# A nanobody against a MerR family transcriptional regulator

Our target is a MerR family transcriptional regulator from Bacillota: MTQYTSGQFAKLANATLRTIRYYDKEGLLKPSFVASNGFRFYNDNDLIKLQQILLFKYLGFSLAEIKSMNLNDVDPLTLSNALFVQKKMVEEKIG

Our starting nanobody, numbered sequentially along its chain: EVQLVESGGGVVQPGGSLRLSCVASRINLGLVIVAWYRQTPGNQRDWLATINFDGNTNYADSVKGRFTVSRDNAKNTVYLQMNSLRPEDTALYYCRDLLFDYWGQGTLVTVSS

Backbone model:
């Protein structure tokens, strides 16, 4: 499984290091591995979680609401169906 | 089912250009984050570029200034414009949906004289 440093992870997701560190601090997205020197690493599963968080924030969900969604246990097919409905609702509201 | 299909690969001379397409079905790419990767035999897939749901882009240092990612919401398509191609750009190119974790099958780009 590919591992990313915090900088690579932020760049890949088009997010800031500050955002990544904030999500770690708030317990929303923890690194999968922390090296003995304190460097944080994220994997591909973390990337999927980060993208879900960023989408939910785009859709207007609060940090507290996102935390309560239990994103780690959600079946991908079930989640994609639910999010597709939410995207349609947001697109109709925006559009 | 969600499908991502890459196209536009082929054989091109060094210094040439190609435009890759990633067409999606059963999702709206306008609110999804899409990334391009490439892979050479015996190596892991390397991230190249990302386009965010708000249109912001980011690039790996190895391709910055030469590659441009863009999106056409009307066609539900993400593009990778590749300019100033080099032999080391020869690879299988993939698009990936970073929200639902779908990959395309890949399109082959060969850069040789």
């Amino acid at each position: 499984m590919t591992q990313y440093t915090s900088g690579q992870f932020a760049k890949l997701a088009n997010a800031t290091l500050r955002t990544i560190r904030y999500y770690d601090k708030e317990g929303l997205l923890k690194p999968s591995f922390v090296a003995s020197n304190g460097f944080r690493f994220y994997n591909d599963n973390d990337l999927i979680k980060l993208q879900q968080i960023l989408l939910f924030k785009y859709l207007g969900f609060s940090l507290a609401e996102i935390k309560s969604m239990n994103l780690n246990d959600v079946d991908p097919l079930t989640l994609s169906n639910a999010l597709f409905v939410q995207k349609k609702m947001v697109e109709e509201k925006i559009g | 089912e969600v499908q991502l299909v890459e196209s536009g690969g082929g054989v091109v001379q060094p210094g040439g250009s190609l435009r890759l397409s990633c067409v999606a079905s059963r999702i709206n790419l306008g609110l999804v984050i899409v990334a391009w990767y490439r892979q050479t035999p015996g190596n892991q897939r390397d991230w190249l570029a990302t386009i965010n749901f708000d249109g912001n882009t980011n690039y790996a240092d190895s391709v910055k200034g030469r590659f441009t990612v863009s999106r056409d919401n009307a066609k539900n398509t993400v593009y990778l414009q590749m300019n100033s191609l080099r032999p080391e750009d020869t690879a299988l190119y993939y698009c990936r949906d970073l929200l639902f974790d779908y990959w395309g099958q890949g399109t082959l780009v060969t850069v040789s004289s």

Every structure and binding outcome you will see comes from prediction, and none has been measured.

## Round 1

The binder with Thr57 to Met, Asn58 to Arg and Phe100 to Met should bind far less avidly than the parent sequence, our best design so far. In the parent, Thr57 grazes target Asn14, Asn58 hydrogen-bonds to the backbone of target Lys11, and Phe100 rests on target Leu79 and Ser80. The variant has no reliable pose, and we cannot single out a cause.

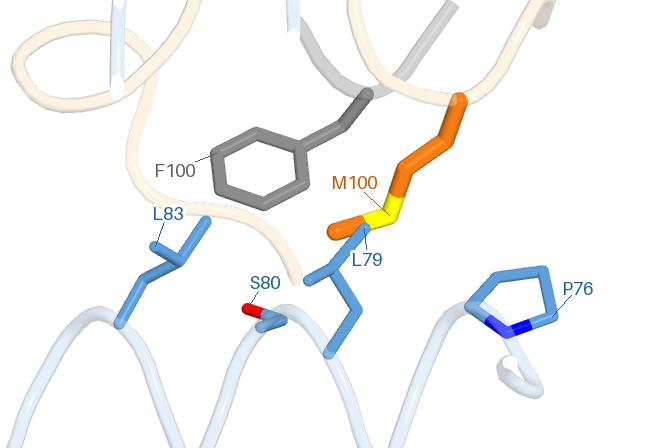
Phe100 to Met near target Leu79, Ser80 and Leu83, with the old side chain gray, the new one orange and target residues blue. Only one of the repeated predictions is pictured each time, with dashes for its possible hydrogen bonds; the description keeps to bonds found in a majority of the models.

## Round 2

What Phe100 to Leu does to predicted binding is weaken it sharply. This time the CDR3 mutation comes alone, and again the model cannot settle on a pose. Leucine is hydrophobic too, so the patch at target Leu79 and Ser80 probably needs something more, such as a broad, flat ring.

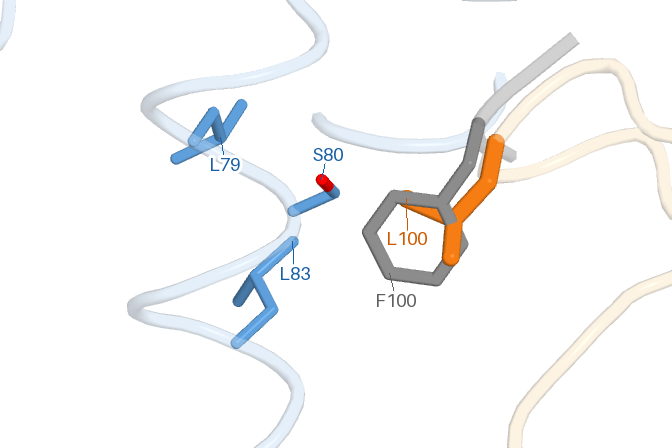
Phe100 to Leu beside target Leu79, Ser80 and Leu83.

## Round 3

Thr50 to Val, Asn56 to Tyr and Phe100 to Val are together expected to lower affinity greatly. No dependable pose emerges. Valine lacks the hydroxyl that Thr50 offers to the backbone of target Leu12, tyrosine could disturb Asn56's backbone bond to target Asn14, and the ring at 100 is gone. Any of these might contribute.

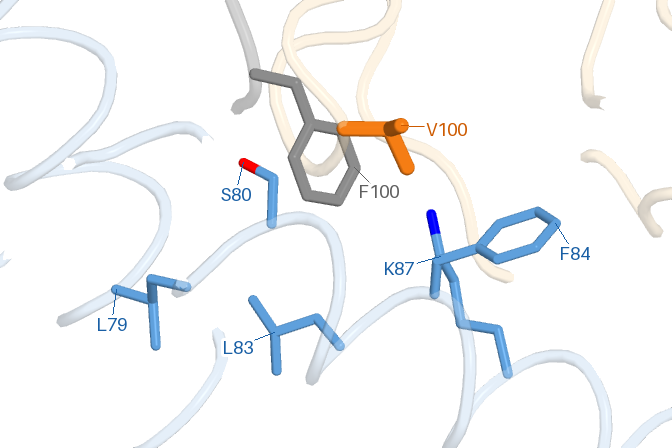
Phe100 to Val with target Leu79, Ser80, Leu83 and Phe84.

## Round 4

Against the target, Leu31 to Tyr makes for a much worse predicted binder. Leu31, in CDR1, leans on target Lys87, while the tyrosine variant cannot be placed with confidence. Perhaps a long, rigid ring is too much for this space.

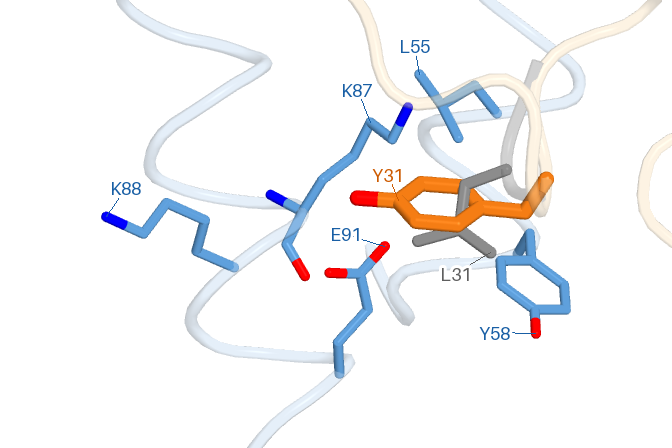
Leu31 to Tyr, laid onto the earlier pose, near target Leu55, Tyr58 and Lys87.

## Round 5

The binder with Phe53 to Met should bind less avidly than the parent sequence. Phe53, in CDR2, covers a hydrophobic helical patch made of target Leu54, Leu55 and Tyr58. With methionine the pose becomes uncertain, which suggests that a flexible chain holds this patch less well than a ring.

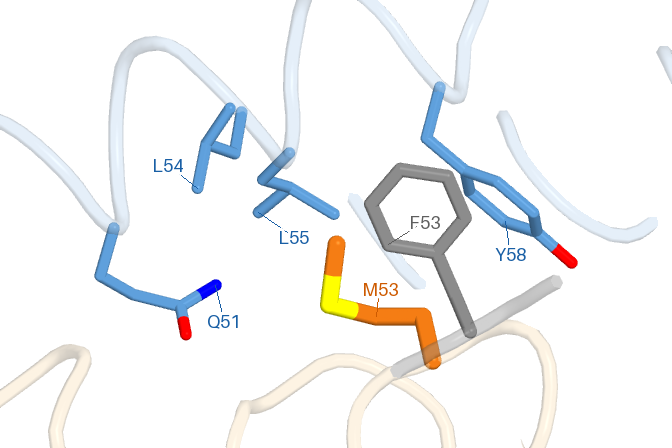
Phe53 to Met facing target Leu54, Leu55 and Tyr58.

## Round 6

What Leu31 to Ile does to predicted binding is strengthen it. Where leucine meets only target Lys87, isoleucine also nestles against Leu55, Ser80, Leu83 and Phe84, although the binder's Phe100 lets go of Ser80. These side chains are isomers, so the likely explanation is shape: branching nearer the backbone seems to suit this largely hydrophobic site. We carry Ile31 forward.

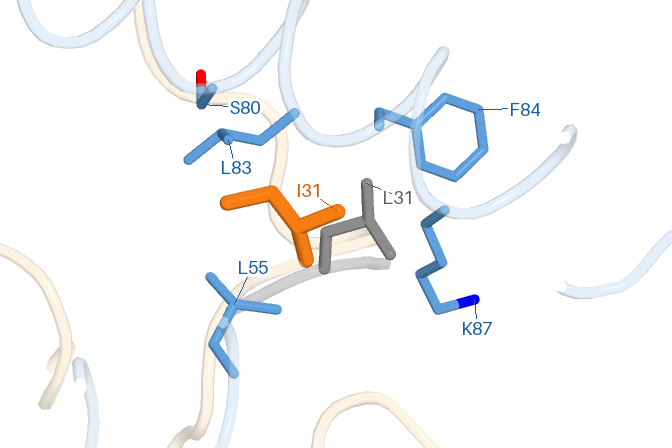
Leu31 to Ile, with the old binder laid onto the new pose, among target Leu55, Leu83, Phe84 and Lys87.

## Round 7

Phe53 to Leu is expected to lower affinity for the target. Leucine keeps target Leu55 and Tyr58 but no longer reaches Leu54, and the binder's neighboring Asp54 loses Tyr58. As with methionine, the smaller side chain appears to cover too little.

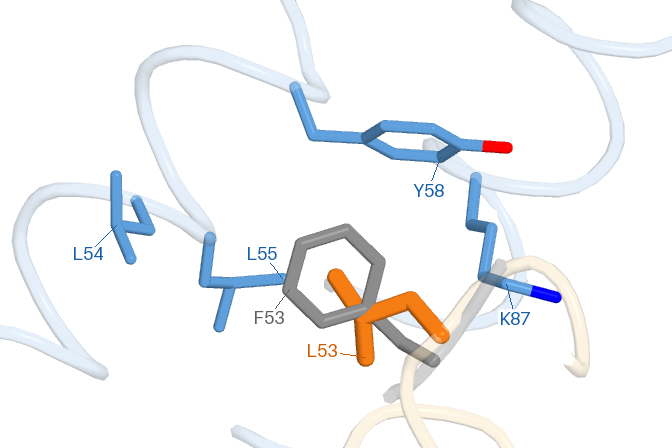
Phe53 to Leu against target Leu54, Leu55 and Tyr58.

## Round 8

Arg96 to Asn makes for a worse predicted binder. Arg96, in CDR3, forms a salt bridge with target Asp44. Asparagine, short and neutral, finds no lasting partner on the target, so we can reasonably infer that arginine's reach and charge matter here.

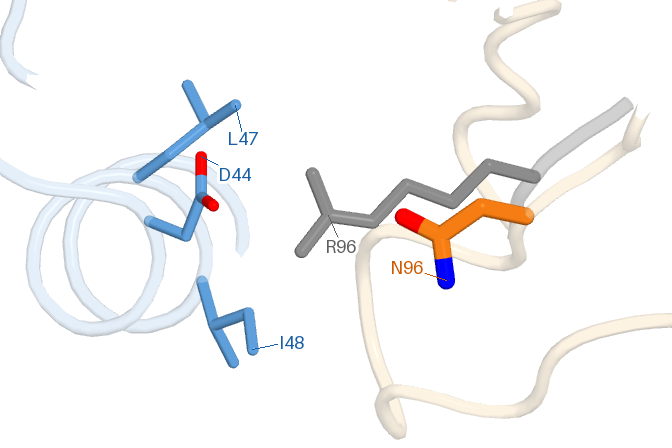
Arg96 to Asn near target Asp44, Leu47 and Ile48.

## Round 9

The binder with Thr50 to Leu and Phe53 to Met should bind less avidly than the parent sequence. Position 50 trades its hydrogen bond to target Leu12 for a glancing touch. Met53 keeps target Leu55 and gains Lys87, including a backbone hydrogen bond, but gives up Leu54 and Tyr58. The binder's Asp54 loses Tyr58 too. Apparently the gains do not cover the losses.

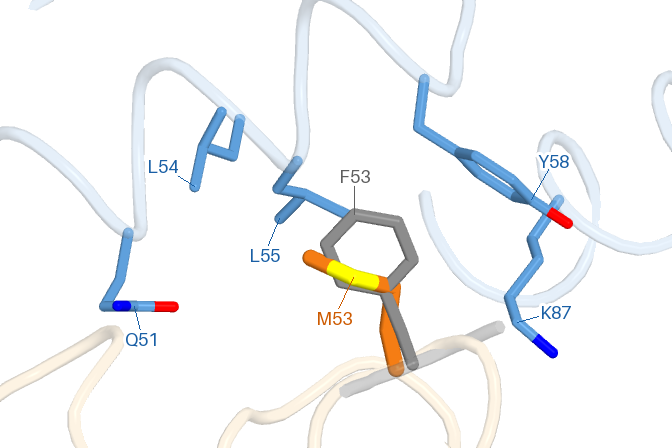
Phe53 to Met with target Leu54, Leu55, Tyr58 and Lys87.

## Round 10

What Asn28 to Thr, Arg96 to Tyr and Leu99 to Tyr do to predicted binding is weaken it severely. In the parent, Asn28 hydrogen-bonds to target Ser80 and Asn81, Arg96 pairs with Asp44, and Leu99 lies against Gln52 and Leu55. The variant has no trustworthy pose. Losing the salt bridge is a plausible contributor, but we cannot apportion the damage.

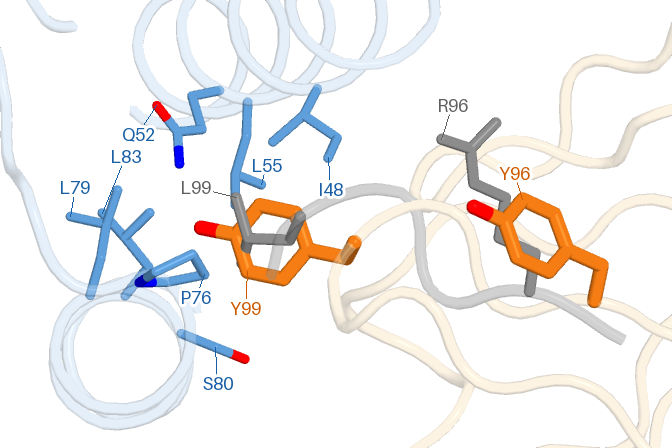
Leu99 to Tyr and Arg96 to Tyr near target Ile48, Gln52 and Leu55.

## Round 11

Val32 to Leu and Ile33 to Ser are expected to leave affinity about intact. Neither residue at 32 engages the target steadily. Serine swaps isoleucine's nonpolar contact with target Gln51 for a hydrogen bond. Elsewhere, the binder's Ile27 and Gly30 gain contacts with target Ser80 and Lys87, while Asn28 loses Ser80 and Val2 loses Pro76. The changes seem to cancel, and we keep the parent sequence.

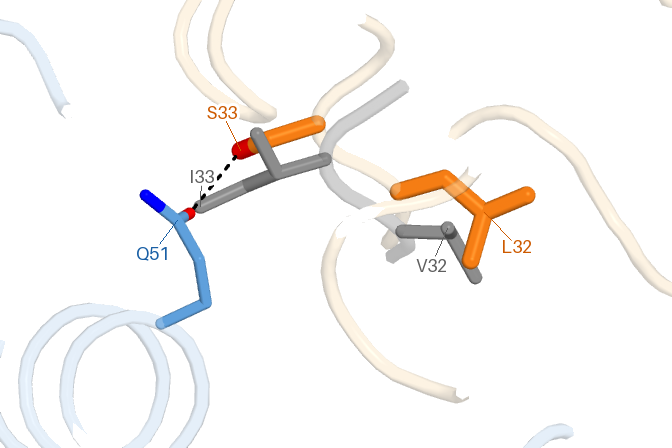
Ile33 to Ser and Val32 to Leu near target Gln51.

## Round 12

Against the target, Ile33 to Ser, Thr50 to Leu and Phe53 to Met make for a better predicted binder. Ser33 both hydrogen-bonds to target Gln51 and sits snugly against it. Leu50 only brushes target Leu12, Leu47 and Gln51, while Met53 contacts Leu55, Tyr58 and Lys87. The binder's Tyr37 and Arg96 pick up target Asp44 and Ile48 respectively, though its Asp54 loses Tyr58.

Now compare round 9: the only difference is Ser33, so in this background it turns a loss into a gain. Its small, polar side chain may suit the glutamine while leaving room for its neighbors. All three mutations go forward.

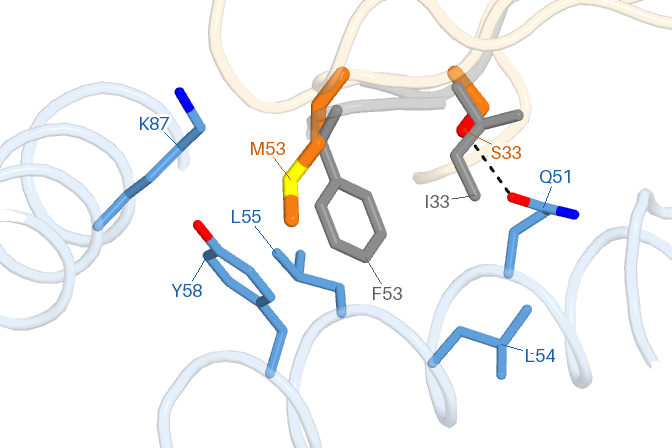
Phe53 to Met and Ile33 to Ser with target Gln51, Leu55, Tyr58 and Lys87.

## Round 13

The binder with Ile31 to Leu, Phe100 to Trp and Asp101 to Gly should bind far less avidly than the parent sequence. Leu31 withdraws from isoleucine's site and just skims target Leu55. Trp100 preserves the contacts with target Pro76 and Leu79, but Gly101 hardly reaches Ile48. The binder's Arg26 and Asn28 also lose hydrogen bonds to target Leu77 and Asn81. Round 6 makes the reversal at 31 a suspect, though it is not isolated here.

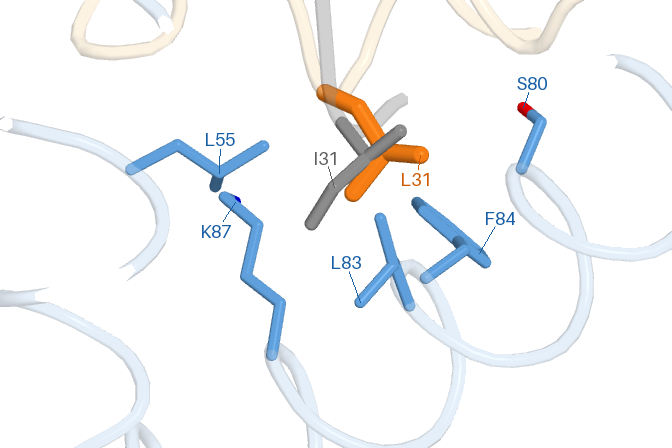
Ile31 to Leu among target Leu55, Leu83, Phe84 and Lys87.

## Round 14

What Gly30 to Pro, Phe100 to Tyr and Asp101 to Asn do to predicted binding is weaken it greatly. Pro30 presses more closely on target Lys87, Asn101 retains Ile48, and Tyr100 shifts from Pro76 and Leu79 to Ser80. Met53 gains target Leu54, but the binder's Val2 loses Pro76, and Arg26 and Asn28 lose backbone bonds to Leu77 and Ser80. Either a stiffer CDR1 or the added hydroxyl could be unseating this edge.

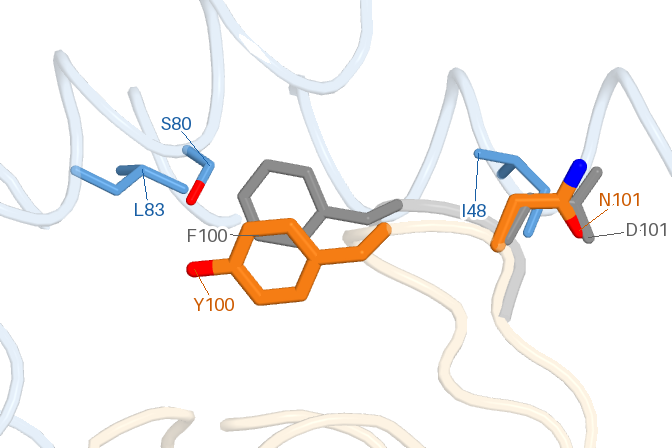
Phe100 to Tyr and Asp101 to Asn, with the old binder laid onto the new pose, near target Ile48, Ser80 and Leu83.

## Round 15

Arg96 to Gly and Tyr102 to Pro are expected to lower affinity steeply. In this parent, Arg96 lies along target Ile48 and Tyr102 lightly touches Pro76. The variant yields no convincing pose. Besides removing large side chains, glycine and proline change what the backbone can do, so they may reshape CDR3.

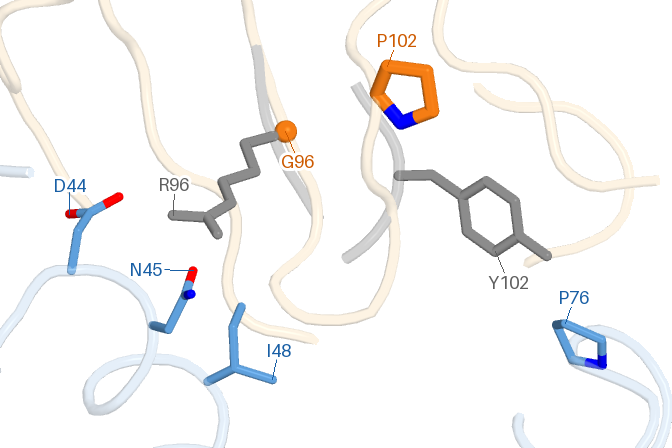
Arg96 to Gly and Tyr102 to Pro, laid onto the earlier pose, near target Asp44, Ile48 and Pro76.

## Round 16

Ile27 to Met and Met53 to Trp make for a better predicted binder. Position 27 only grazes target Leu77 and Ser80, before and after. Trp53 keeps target Leu55, Tyr58 and Lys87 and recovers Leu54, while the binder's Phe100 regains Ser80. The contacts point toward tryptophan's broad ring, but the mutations arrive together, so that remains an inference. We carry both forward.

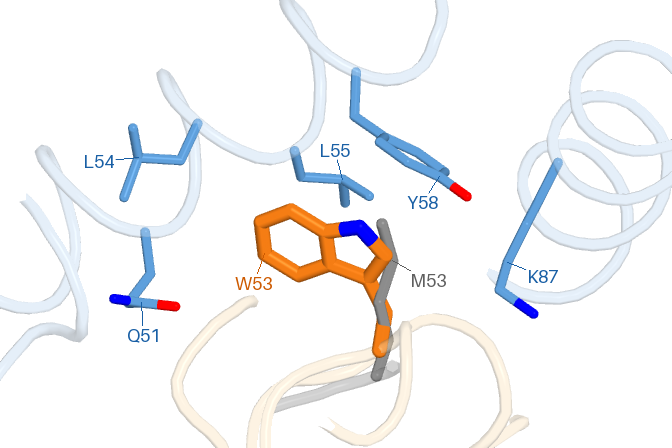
Met53 to Trp against target Leu54, Leu55, Tyr58 and Lys87.

## Round 17

The binder with Arg26 to Glu and Leu98 to Val should bind far less avidly than the parent sequence. Glu26 keeps the backbone-to-backbone bond with target Leu77. The shorter Val98 holds target Ile48 and gains a backbone bond to Gln52, but loses Leu47 and Gln51. The binder's Asn28 also fits less closely against target Asn81. Lost reach at 98 is a plausible cause, though the charge reversal at 26 may matter too.

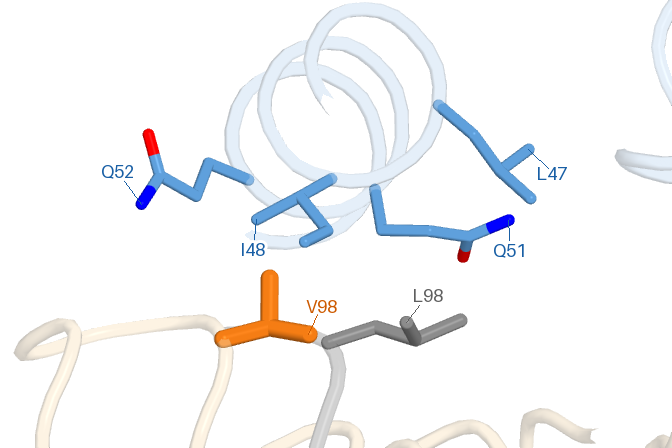
Leu98 to Val beside target Leu47, Ile48, Gln51 and Gln52.

## Round 18

What Leu98 to Ser and Phe100 to Gly do to predicted binding is weaken it drastically. Leu98 covers target Leu47, Ile48 and Gln51, and Phe100 covers Pro76, Leu79 and Ser80. Without them, no pose is well supported, presumably because CDR3 has lost so much hydrophobic surface.

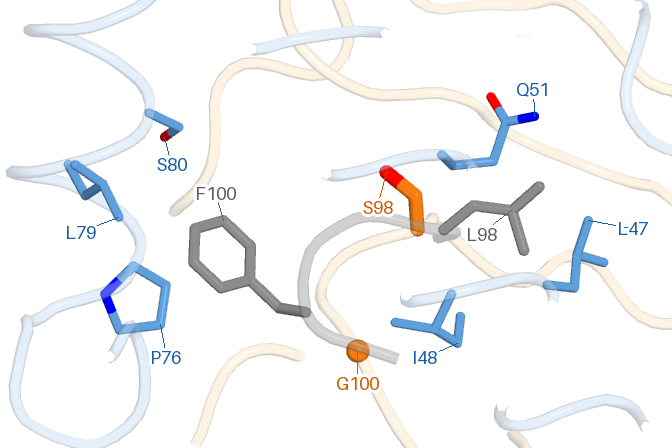
Leu98 to Ser and Phe100 to Gly, laid onto the earlier pose, near target Leu47, Ile48, Pro76 and Leu79.

## Round 19

Ile31 to Gln and Phe100 to Leu are expected to lower affinity by a wide margin, and the pose is again unresolved. Glutamine brings a polar amide to isoleucine's site by target Leu55, Leu83 and Phe84. However, Leu100 was enough for a large predicted loss in round 2, so we cannot judge glutamine separately.

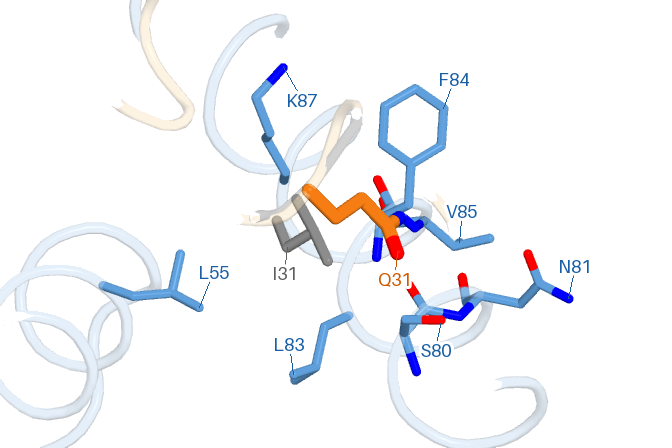
Ile31 to Gln, laid onto the earlier pose, among target Leu55, Leu83, Phe84 and Lys87.

## What this target wants

Our best design comes from round 16 and carries Met27, Ile31, Ser33, Leu50 and Trp53. It is predicted to bind far better than the starting nanobody, with a confidently modelled interface.

Here is its sequence: EVQLVESGGGVVQPGGSLRLSCVASRMNLGIVSVAWYRQTPGNQRDWLALINWDGNTNYADSVKGRFTVSRDNAKNTVYLQMNSLRPEDTALYYCRDLLFDYWGQGTLVTVSS

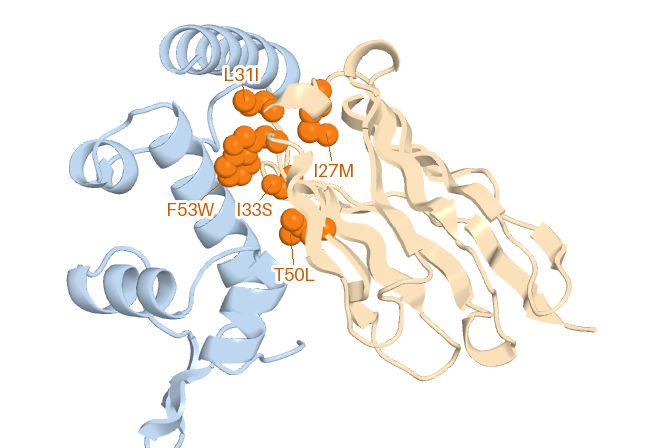
The whole final complex, with the target pale blue, the binder pale orange and side chains that differ from the start as orange spheres.

So what do the predictions favor? Above all, well-shaped hydrophobic side chains against the target's helices. They favor isoleucine at binder position 31, by target Leu55, Leu83 and Phe84, and a broad aromatic at 53, across Leu54, Leu55 and Tyr58. In CDR3, they favor keeping Leu98 on target Leu47 and Ile48, Leu99 on Leu55, and Phe100 on Pro76 and Leu79.

Among the polar contacts, they favor Arg96 opposite target Asp44 and, alongside the changes at 50 and 53, a small hydrogen-bonding serine at 33 facing Gln51. The best model also keeps the binder's Arg26 and Asn28 bonded to target Leu77, Ser80 and Asn81, and its Asn58 and Asp61 bonded to Lys11, though none of these is tested alone.

The predictions argue against leucine or tyrosine at 31, a smaller side chain at 53 without compensating changes, and losing arginine at 96. Be wary of shortening Leu98, and especially of replacing Phe100: every variant that does so, alone or in company, is predicted to bind far worse.